The starting design is a 70-residue minibinder that lays two helices against a DUF1798 domain-containing protein from Staphylococcus, covering a site made partly of helices and partly of loops. All structures and outcomes here are computed predictions, and none has been tested in the laboratory.

Target sequence: MYELINQFLDELQYMEQRFDAVKHEQEEDSFYSIVLPYAERIDALIADLKTYQNVITQKVNYFNESKFSLLISNLQDLSVECHFARTSRKLFNEKLKAVRYDLNQIKRNGECND

Starting binder sequence: PLSEEQRKLVIRIILVALSNSFDYFRYVENAVKDDSISEETKKALLKDARKFFKKMKKFLKDAIDYLENN

In silico complex, binder last:
Amino acid sequence: MYELINQFLDELQYMEQRFDAVKHEQEEDSFYSIVLPYAERIDALIADLKTYQNVITQKVNYFNESKFSLLISNLQDLSVECHFARTSRKLFNEKLKAVRYDLNQIKRNGECND
Amino acid sequence: PLSEEQRKLVIRIILVALSNSFDYFRYVENAVKDDSISEETKKALLKDARKFFKKMKKFLKDAIDYLENN
Repeated sequence: MYELINQFLDELQYMEQRFDAVKHEQEEDSFYSIVLPYAERIDALIADLKTYQNVITQKVNYFNESKFSLLISNLQDLSVECHFARTSRKLFNEKLKAVRYDLNQIKRNGECND
Repeated sequence: PLSEEQRKLVIRIILVALSNSFDYFRYVENAVKDDSISEETKKALLKDARKFFKKMKKFLKDAIDYLENN
């Protein structure tokens, strides 16, 4: 679990860098070479995170089923939205901050509540 | 064959691409209507819009083909 959370935190940094690059550069968005493979890889990590849903919602006071579902939805949204220049920077950054906070709650409480 | 979750992912990609395209052409419409923008700048913007449309059409076609062929 701890390694998976750290992997998601690294992926958030990548999504942030990808969005900045797309926002400031004219990059061709390729469905097959960039967007689909990345979104598929993040969906695989999300499937792994879902295997910890019961542990997270029972052991981490911050989380309930609603907050966990929102974390999943935000991760799914970010993994696609980061590739498109017209994605709202404000809304993207708000989601990214919310997900980073959520992951850090799991990381801090996961270490204490094994 | 694609799982239900893989289909949902591709549809999400299509919807985000369409939303981005709509926002881009909304910007183009507003710029073309703005009398403070030179005709030369408006022509350059419409040329860029044609390039954007070609690229987005390719992207969406690839995504739809992926759904159909899997």

Along the binder's first helix, L9 rests on target A39, E40 and D43, while I13 sits among the hydrophobic target residues F31, V35, L36 and V80. Further on, binder V16, A17 and N20 meet target F84. The second helix brings F59, D62, A63 and Y66 against target F31, so the rings of both F31 and F84 are approached from both binder helices. Each candidate makes one binder mutation in the template, the best design so far, and is compared with it.

N20Q is predicted to be tolerated, with no real gain, so the template stays. On the first helix, the asparagine lies against target F84 and R86 and hydrogen-bonds to the backbone of R86 and T87. Glutamine does the same and adds a hydrogen bond to T87, while binder D23 gains a salt bridge to target R86. These polar additions may only repay the cost of displacing water.

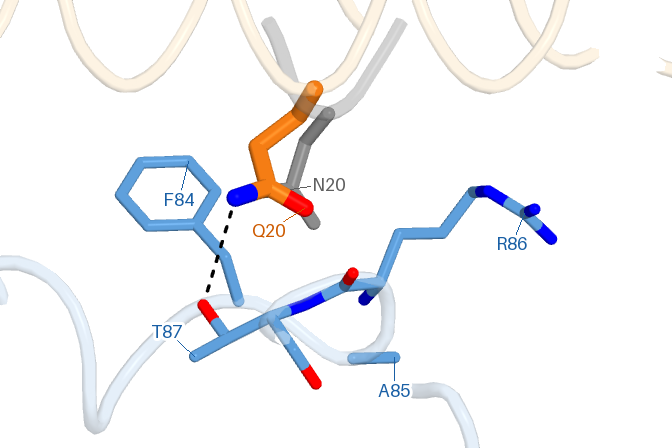
N20Q is shown with the old side chain in gray, the new one in orange, and target F84, A85, R86 and T87 in blue. Each close-up shows one of several predicted models, with close polar atoms joined by dashes; the text counts only contacts that most of the models share.

A63L gives a far poorer predicted binder. The alanine, on the second helix, fits against target F31, whereas leucine finds no lasting contact, and binder V10 and I13 lose that ring too. I suspect there is room for little more than a methyl group here, so extra bulk disturbs the packing of both helices.

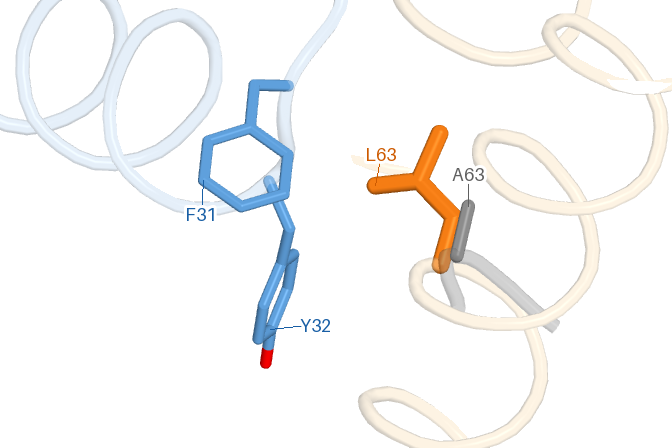
Binder mutation A63L is drawn beside target F31 and Y32.

D62E leaves the design about as likely to bind, by the model, and is not kept. Either acid at this second-helix position leans on target F31 and Y32 and makes a backbone hydrogen bond to Y32. Binder R12 loses its hydrogen bond to target Q76, at no evident cost.

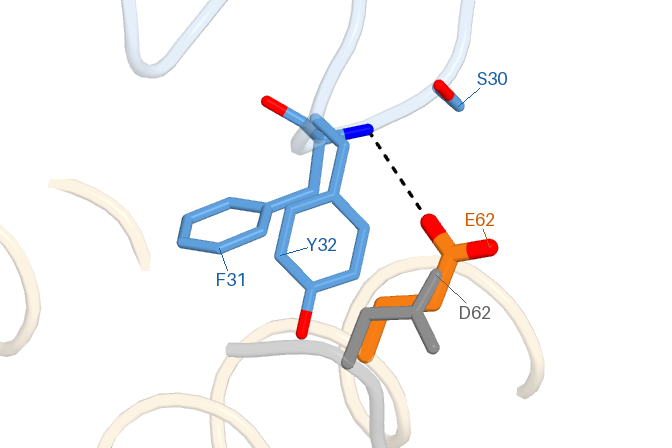
D62E appears with target S30, F31 and Y32.

R12Q is level with the template by the score and does not replace it. Arginine reaches from the first helix across target Q76 and V80, hydrogen-bonding to Q76; glutamine trades all of this for a hydrogen bond to target D77. That suggests the arginine's particular contacts are dispensable.

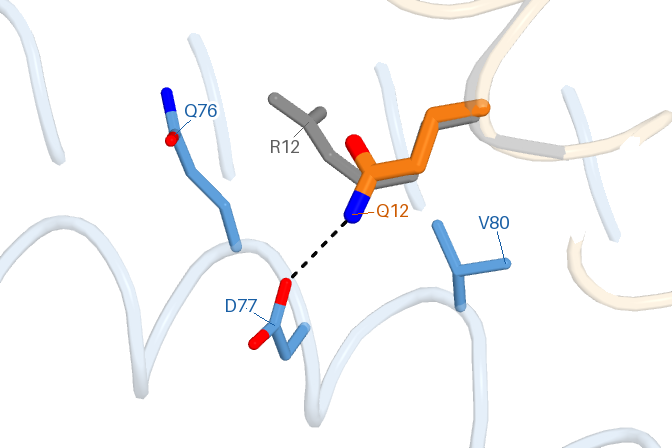
R12Q is shown near target Q76, D77 and V80.

V10K is predicted to be severely damaging. Valine on the first helix touches target F31, but lysine goes instead to target L36 and E40, forming a salt bridge with E40. Another bridge appears between binder E5 and target K50. Evidently these ion pairs do not compensate, perhaps because a charged side chain now occupies the edge of the hydrophobic cluster.

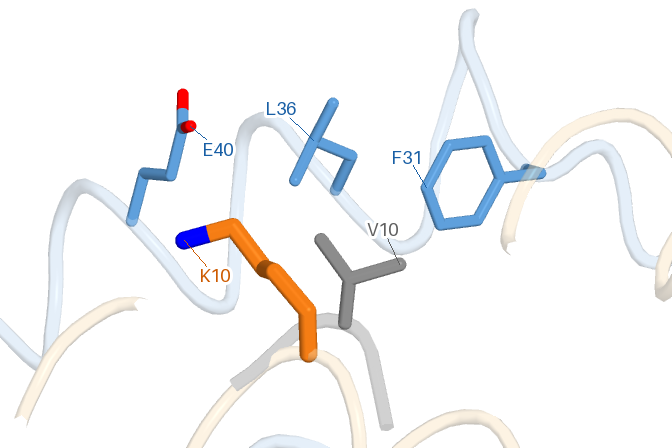
V10K is drawn with target F31, L36 and E40.

With F59W, the design is much less likely to bind, by the model. The second-helix phenylalanine lies against target D29, S30, F31, V35 and F84. Tryptophan retains most of these and hydrogen-bonds to the D29 backbone, but binder D62 comes away from target F31, and binder N20 loses its bond to the backbone of target R86. The larger ring probably fits only by displacing other parts of the interface.

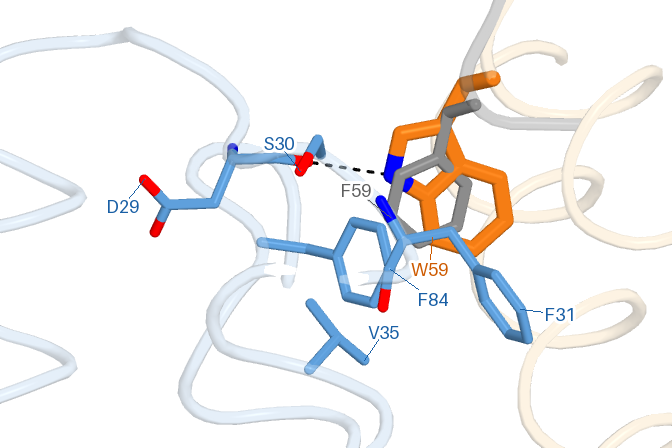
F59W sits among target D29, S30, F31, V35 and F84.

V10I makes an equally good predicted binder, and the template keeps its valine. Isoleucine meets target F31 just as valine does. Both are branched and nonpolar, which seems to be what this position needs; the extra carbon brings no new partner.

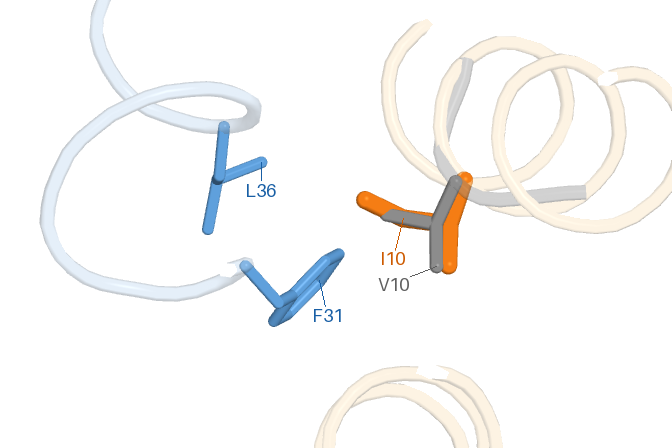
V10I is shown next to target F31 and L36.

A63K is far inferior by the score. Lysine keeps the alanine's contact with target F31 and reaches Y32 as well, but the first helix's contacts rearrange. Binder L9 and V10 pick up target L36, and binder Q6 bonds to target E40. Meanwhile, binder L9 leaves target D43, R12 loses its bond to target Q76, and N20 leaves target F84. As with leucine, a long side chain here appears to unseat the binder.

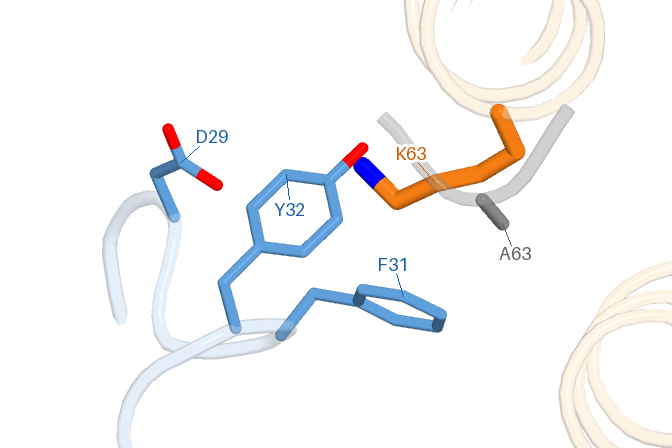
A63K appears beside target D29, F31 and Y32.

V16M is predicted to be damaging. Both residues at this first-helix position touch target V80, E81 and F84, so the differences lie nearby: binder R12 lets go of target Q76, and binder N20 loses its bond to the backbone of target T87, although binder D23 now touches target R86. The longer methionine may nudge the helix out of place.

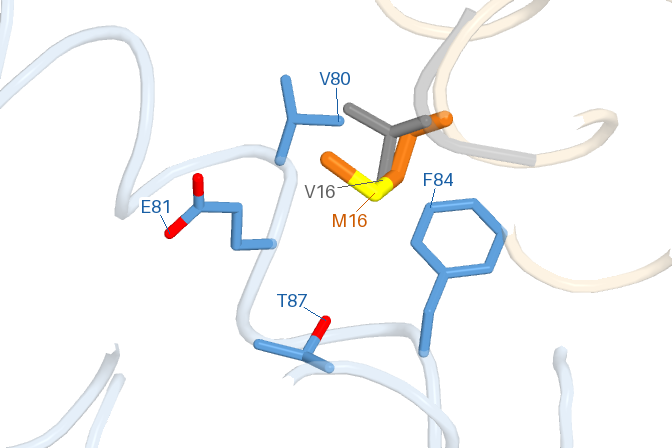
V16M is drawn with target V80, E81, F84 and T87.

I13M yields a poorer predicted binder. Methionine meets the same target F31, V35, L36 and V80 as isoleucine, while binder D62 loses its backbone hydrogen bond to target Y32. The contacts explain little here, though a compact, branched side chain may fill this hydrophobic hollow better than a flexible one.

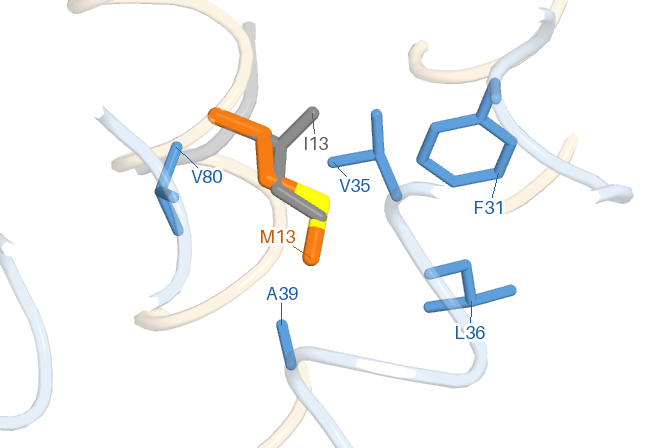
I13M is shown among target F31, V35, L36, A39 and V80.

N20E makes binding less likely, by the model. Glutamate stays against target F84 and R86 and both touches and hydrogen-bonds to T87, but the bond to the R86 backbone goes, as does that between binder R12 and target Q76. Since the similarly sized glutamine is tolerated, the likely trouble is a partly buried negative charge.

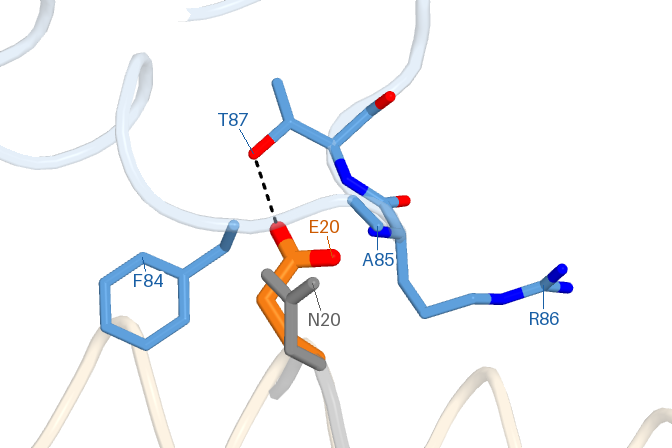
N20E appears with target F84, A85, R86 and T87.

Y66R is predicted to be tolerated, leaving the template unchanged. Near the end of the second helix, tyrosine covers target F31, Y32 and L36 and hydrogen-bonds to E40. Arginine gives up L36 but still lies along both aromatic rings and forms a salt bridge with E40. Its long stem and charged tip plausibly do much the same job as the ring and hydroxyl.

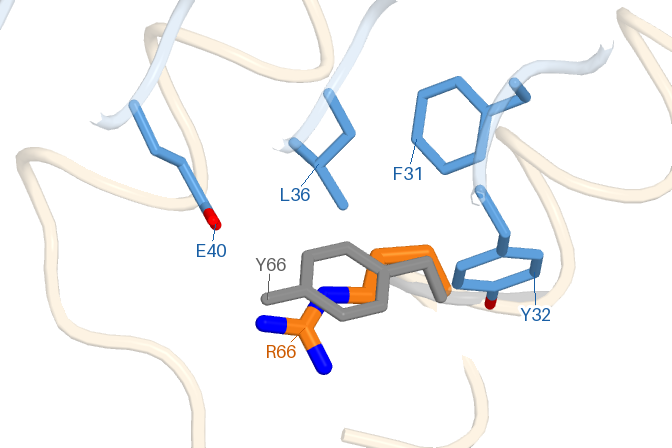
Y66R is drawn beside target F31, Y32, L36 and E40.

K55F is predicted to be advantageous, and this candidate becomes the template. The second-helix lysine has no settled partner on the target, whereas phenylalanine rests on target Q26, E28 and F84. Binder I13 also reaches target A39, and binder D48 forms a salt bridge with target R86. There are apparent costs: binder V10 and V16 lose target F31 and F84 respectively, N20 loses its bond to the backbone of target R86, and binder D62 comes close to the similarly charged target D29. I read the gain as coming from a ring that extends the packing around target F84.

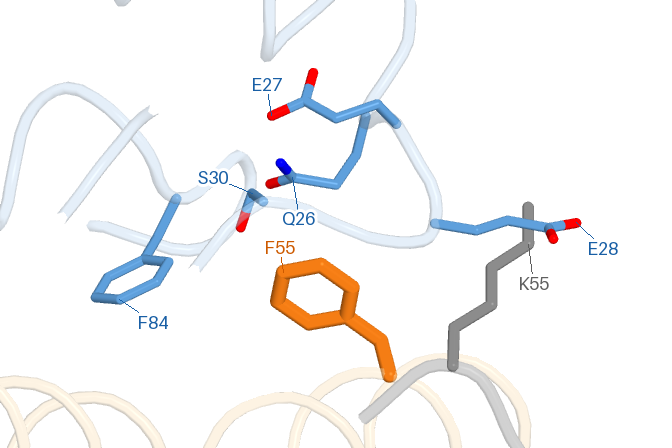
K55F is shown with target Q26, E27, E28, S30 and F84.

D62E, now in the template carrying F55, is inferior by the score. Glutamate preserves the contacts with target F31 and Y32 and escapes the close approach to target D29. Binder V10 and F59 regain target F31 and S30 respectively, but binder I13 loses target V35, and F55 loses target Q26. Those losses may be why a mutation that was neutral in the starting design is costly here.

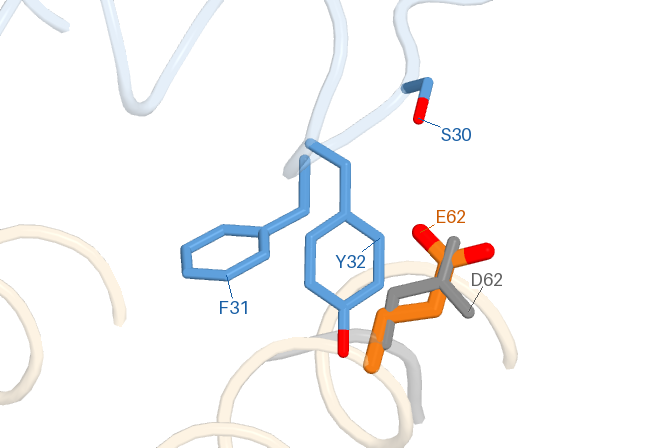
D62E is drawn against target S30, F31 and Y32.

F55R produces a poorer predicted binder. Arginine only grazes target E27 and E28, giving up the ring's packing on Q26, E28 and F84. Binder V16 and N20 recover their earlier contacts, but I13 loses target A39, and binder D48 and F52 both lose target R86. Neither lysine nor arginine engages these nearby acids well, which argues that the position rewards packing more than complementary charge.

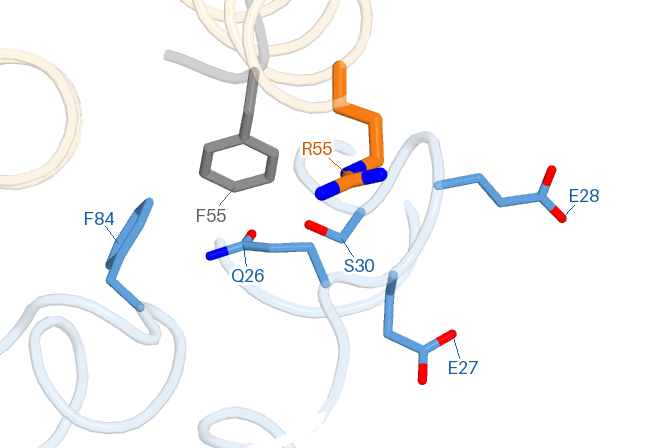
F55R appears near target Q26, E27, E28, S30 and F84.

I13Y is predicted to be highly damaging. Isoleucine in this template touches target F31, V35, L36, A39 and V80; tyrosine holds on to only A39 and V80, and binder N20 slips off target F84. The bulky, polar-tipped ring probably cannot enter the hollow, in keeping with the sensitivity to shape suggested by methionine.

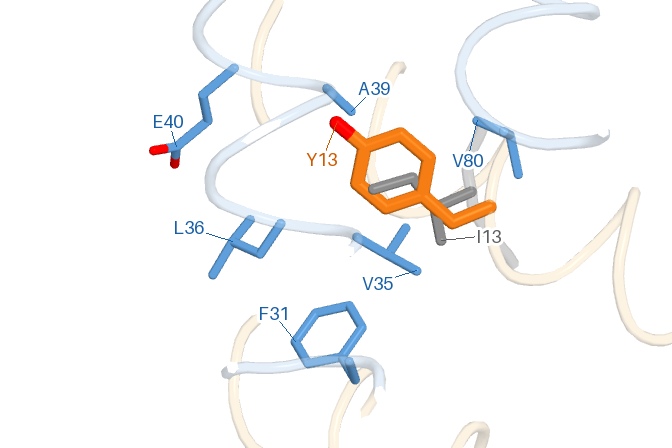
I13Y is shown with target F31, V35, L36, A39, E40 and V80.

N20V is superior by the score and joins K55F in the template. By this stage the asparagine just touches target F84 and hydrogen-bonds to T87. Valine gives up the hydrogen bond and nestles against both residues. A small nonpolar group should be cheaper to bury beside F84 than an amide or an acid, though valine is tried only with F55 present.

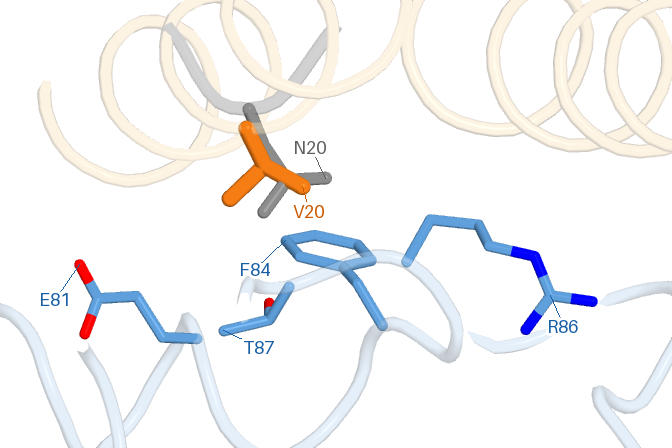
N20V is drawn beside target E81, F84, R86 and T87.

F59V is about as likely to bind as the template, by the model, and is not carried forward. Phenylalanine contacts target F31, V35 and F84, while valine reaches only F84. Binder F55 picks up target S30, and binder D62 loses its backbone hydrogen bond to target Y32. Set beside tryptophan, this suggests that shrinking is safer than growing here, although F55 may now be cushioning the loss.

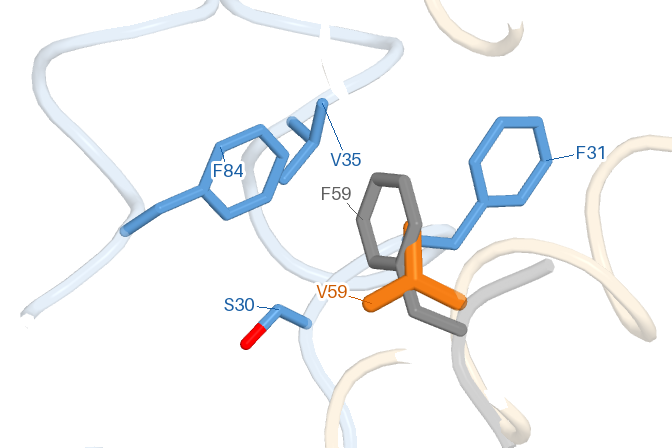
F59V appears among target S30, F31, V35 and F84.

D62I is predicted to be tolerated but no better, so the aspartate stays. Isoleucine still lies on target F31 and Y32, shedding both the backbone hydrogen bond to Y32 and the negative charge near target D29. The loss and the relief may roughly cancel.

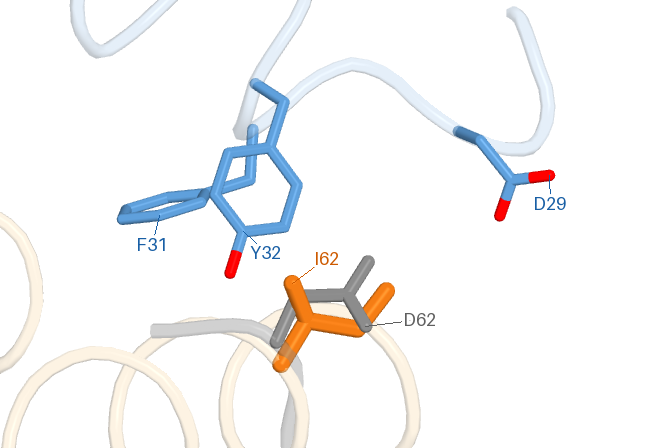
D62I is shown next to target D29, F31 and Y32.

The best design of the series carries K55F and N20V. It is a far better predicted binder than the starting design, and its interface is modelled with confidence.

Final binder sequence: PLSEEQRKLVIRIILVALSVSFDYFRYVENAVKDDSISEETKKALLKDARKFFKFMKKFLKDAIDYLENN

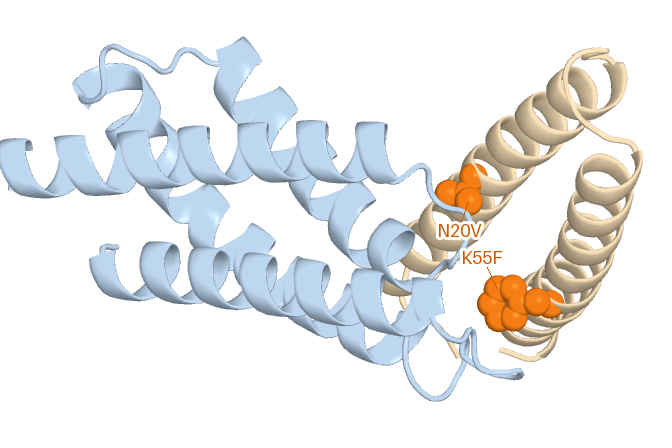
The whole final complex has the target in pale blue and the binder in pale orange, with the side chains from K55F and N20V as orange spheres.

For this target, the predictions favor closely fitted nonpolar packing around its F31 and F84. On the F31 side, that means isoleucine at binder position 13, valine or isoleucine at 10, and a residue as small as alanine at 63. On the F84 side, it means phenylalanine at binder position 55 and valine at 20, with a compact valine at 16 against target V80 and E81. Binder F59 spans the two patches, and valine can stand in for it in the final design.

Binder positions 12, 62 and 66 accept quite different chemistry, although glutamate at 62 is disfavored once F55 is present. Salt bridges from binder R12, D48 and K58 to target D43, R86 and D29 respectively accompany the final packing, but an added polar contact is no assurance of better predicted binding. The predictions argue most strongly against large residues at binder position 63, tyrosine at 13, tryptophan at 59 and lysine at 10, and also against methionine at 13 or 16, glutamate at 20 and a basic side chain at 55.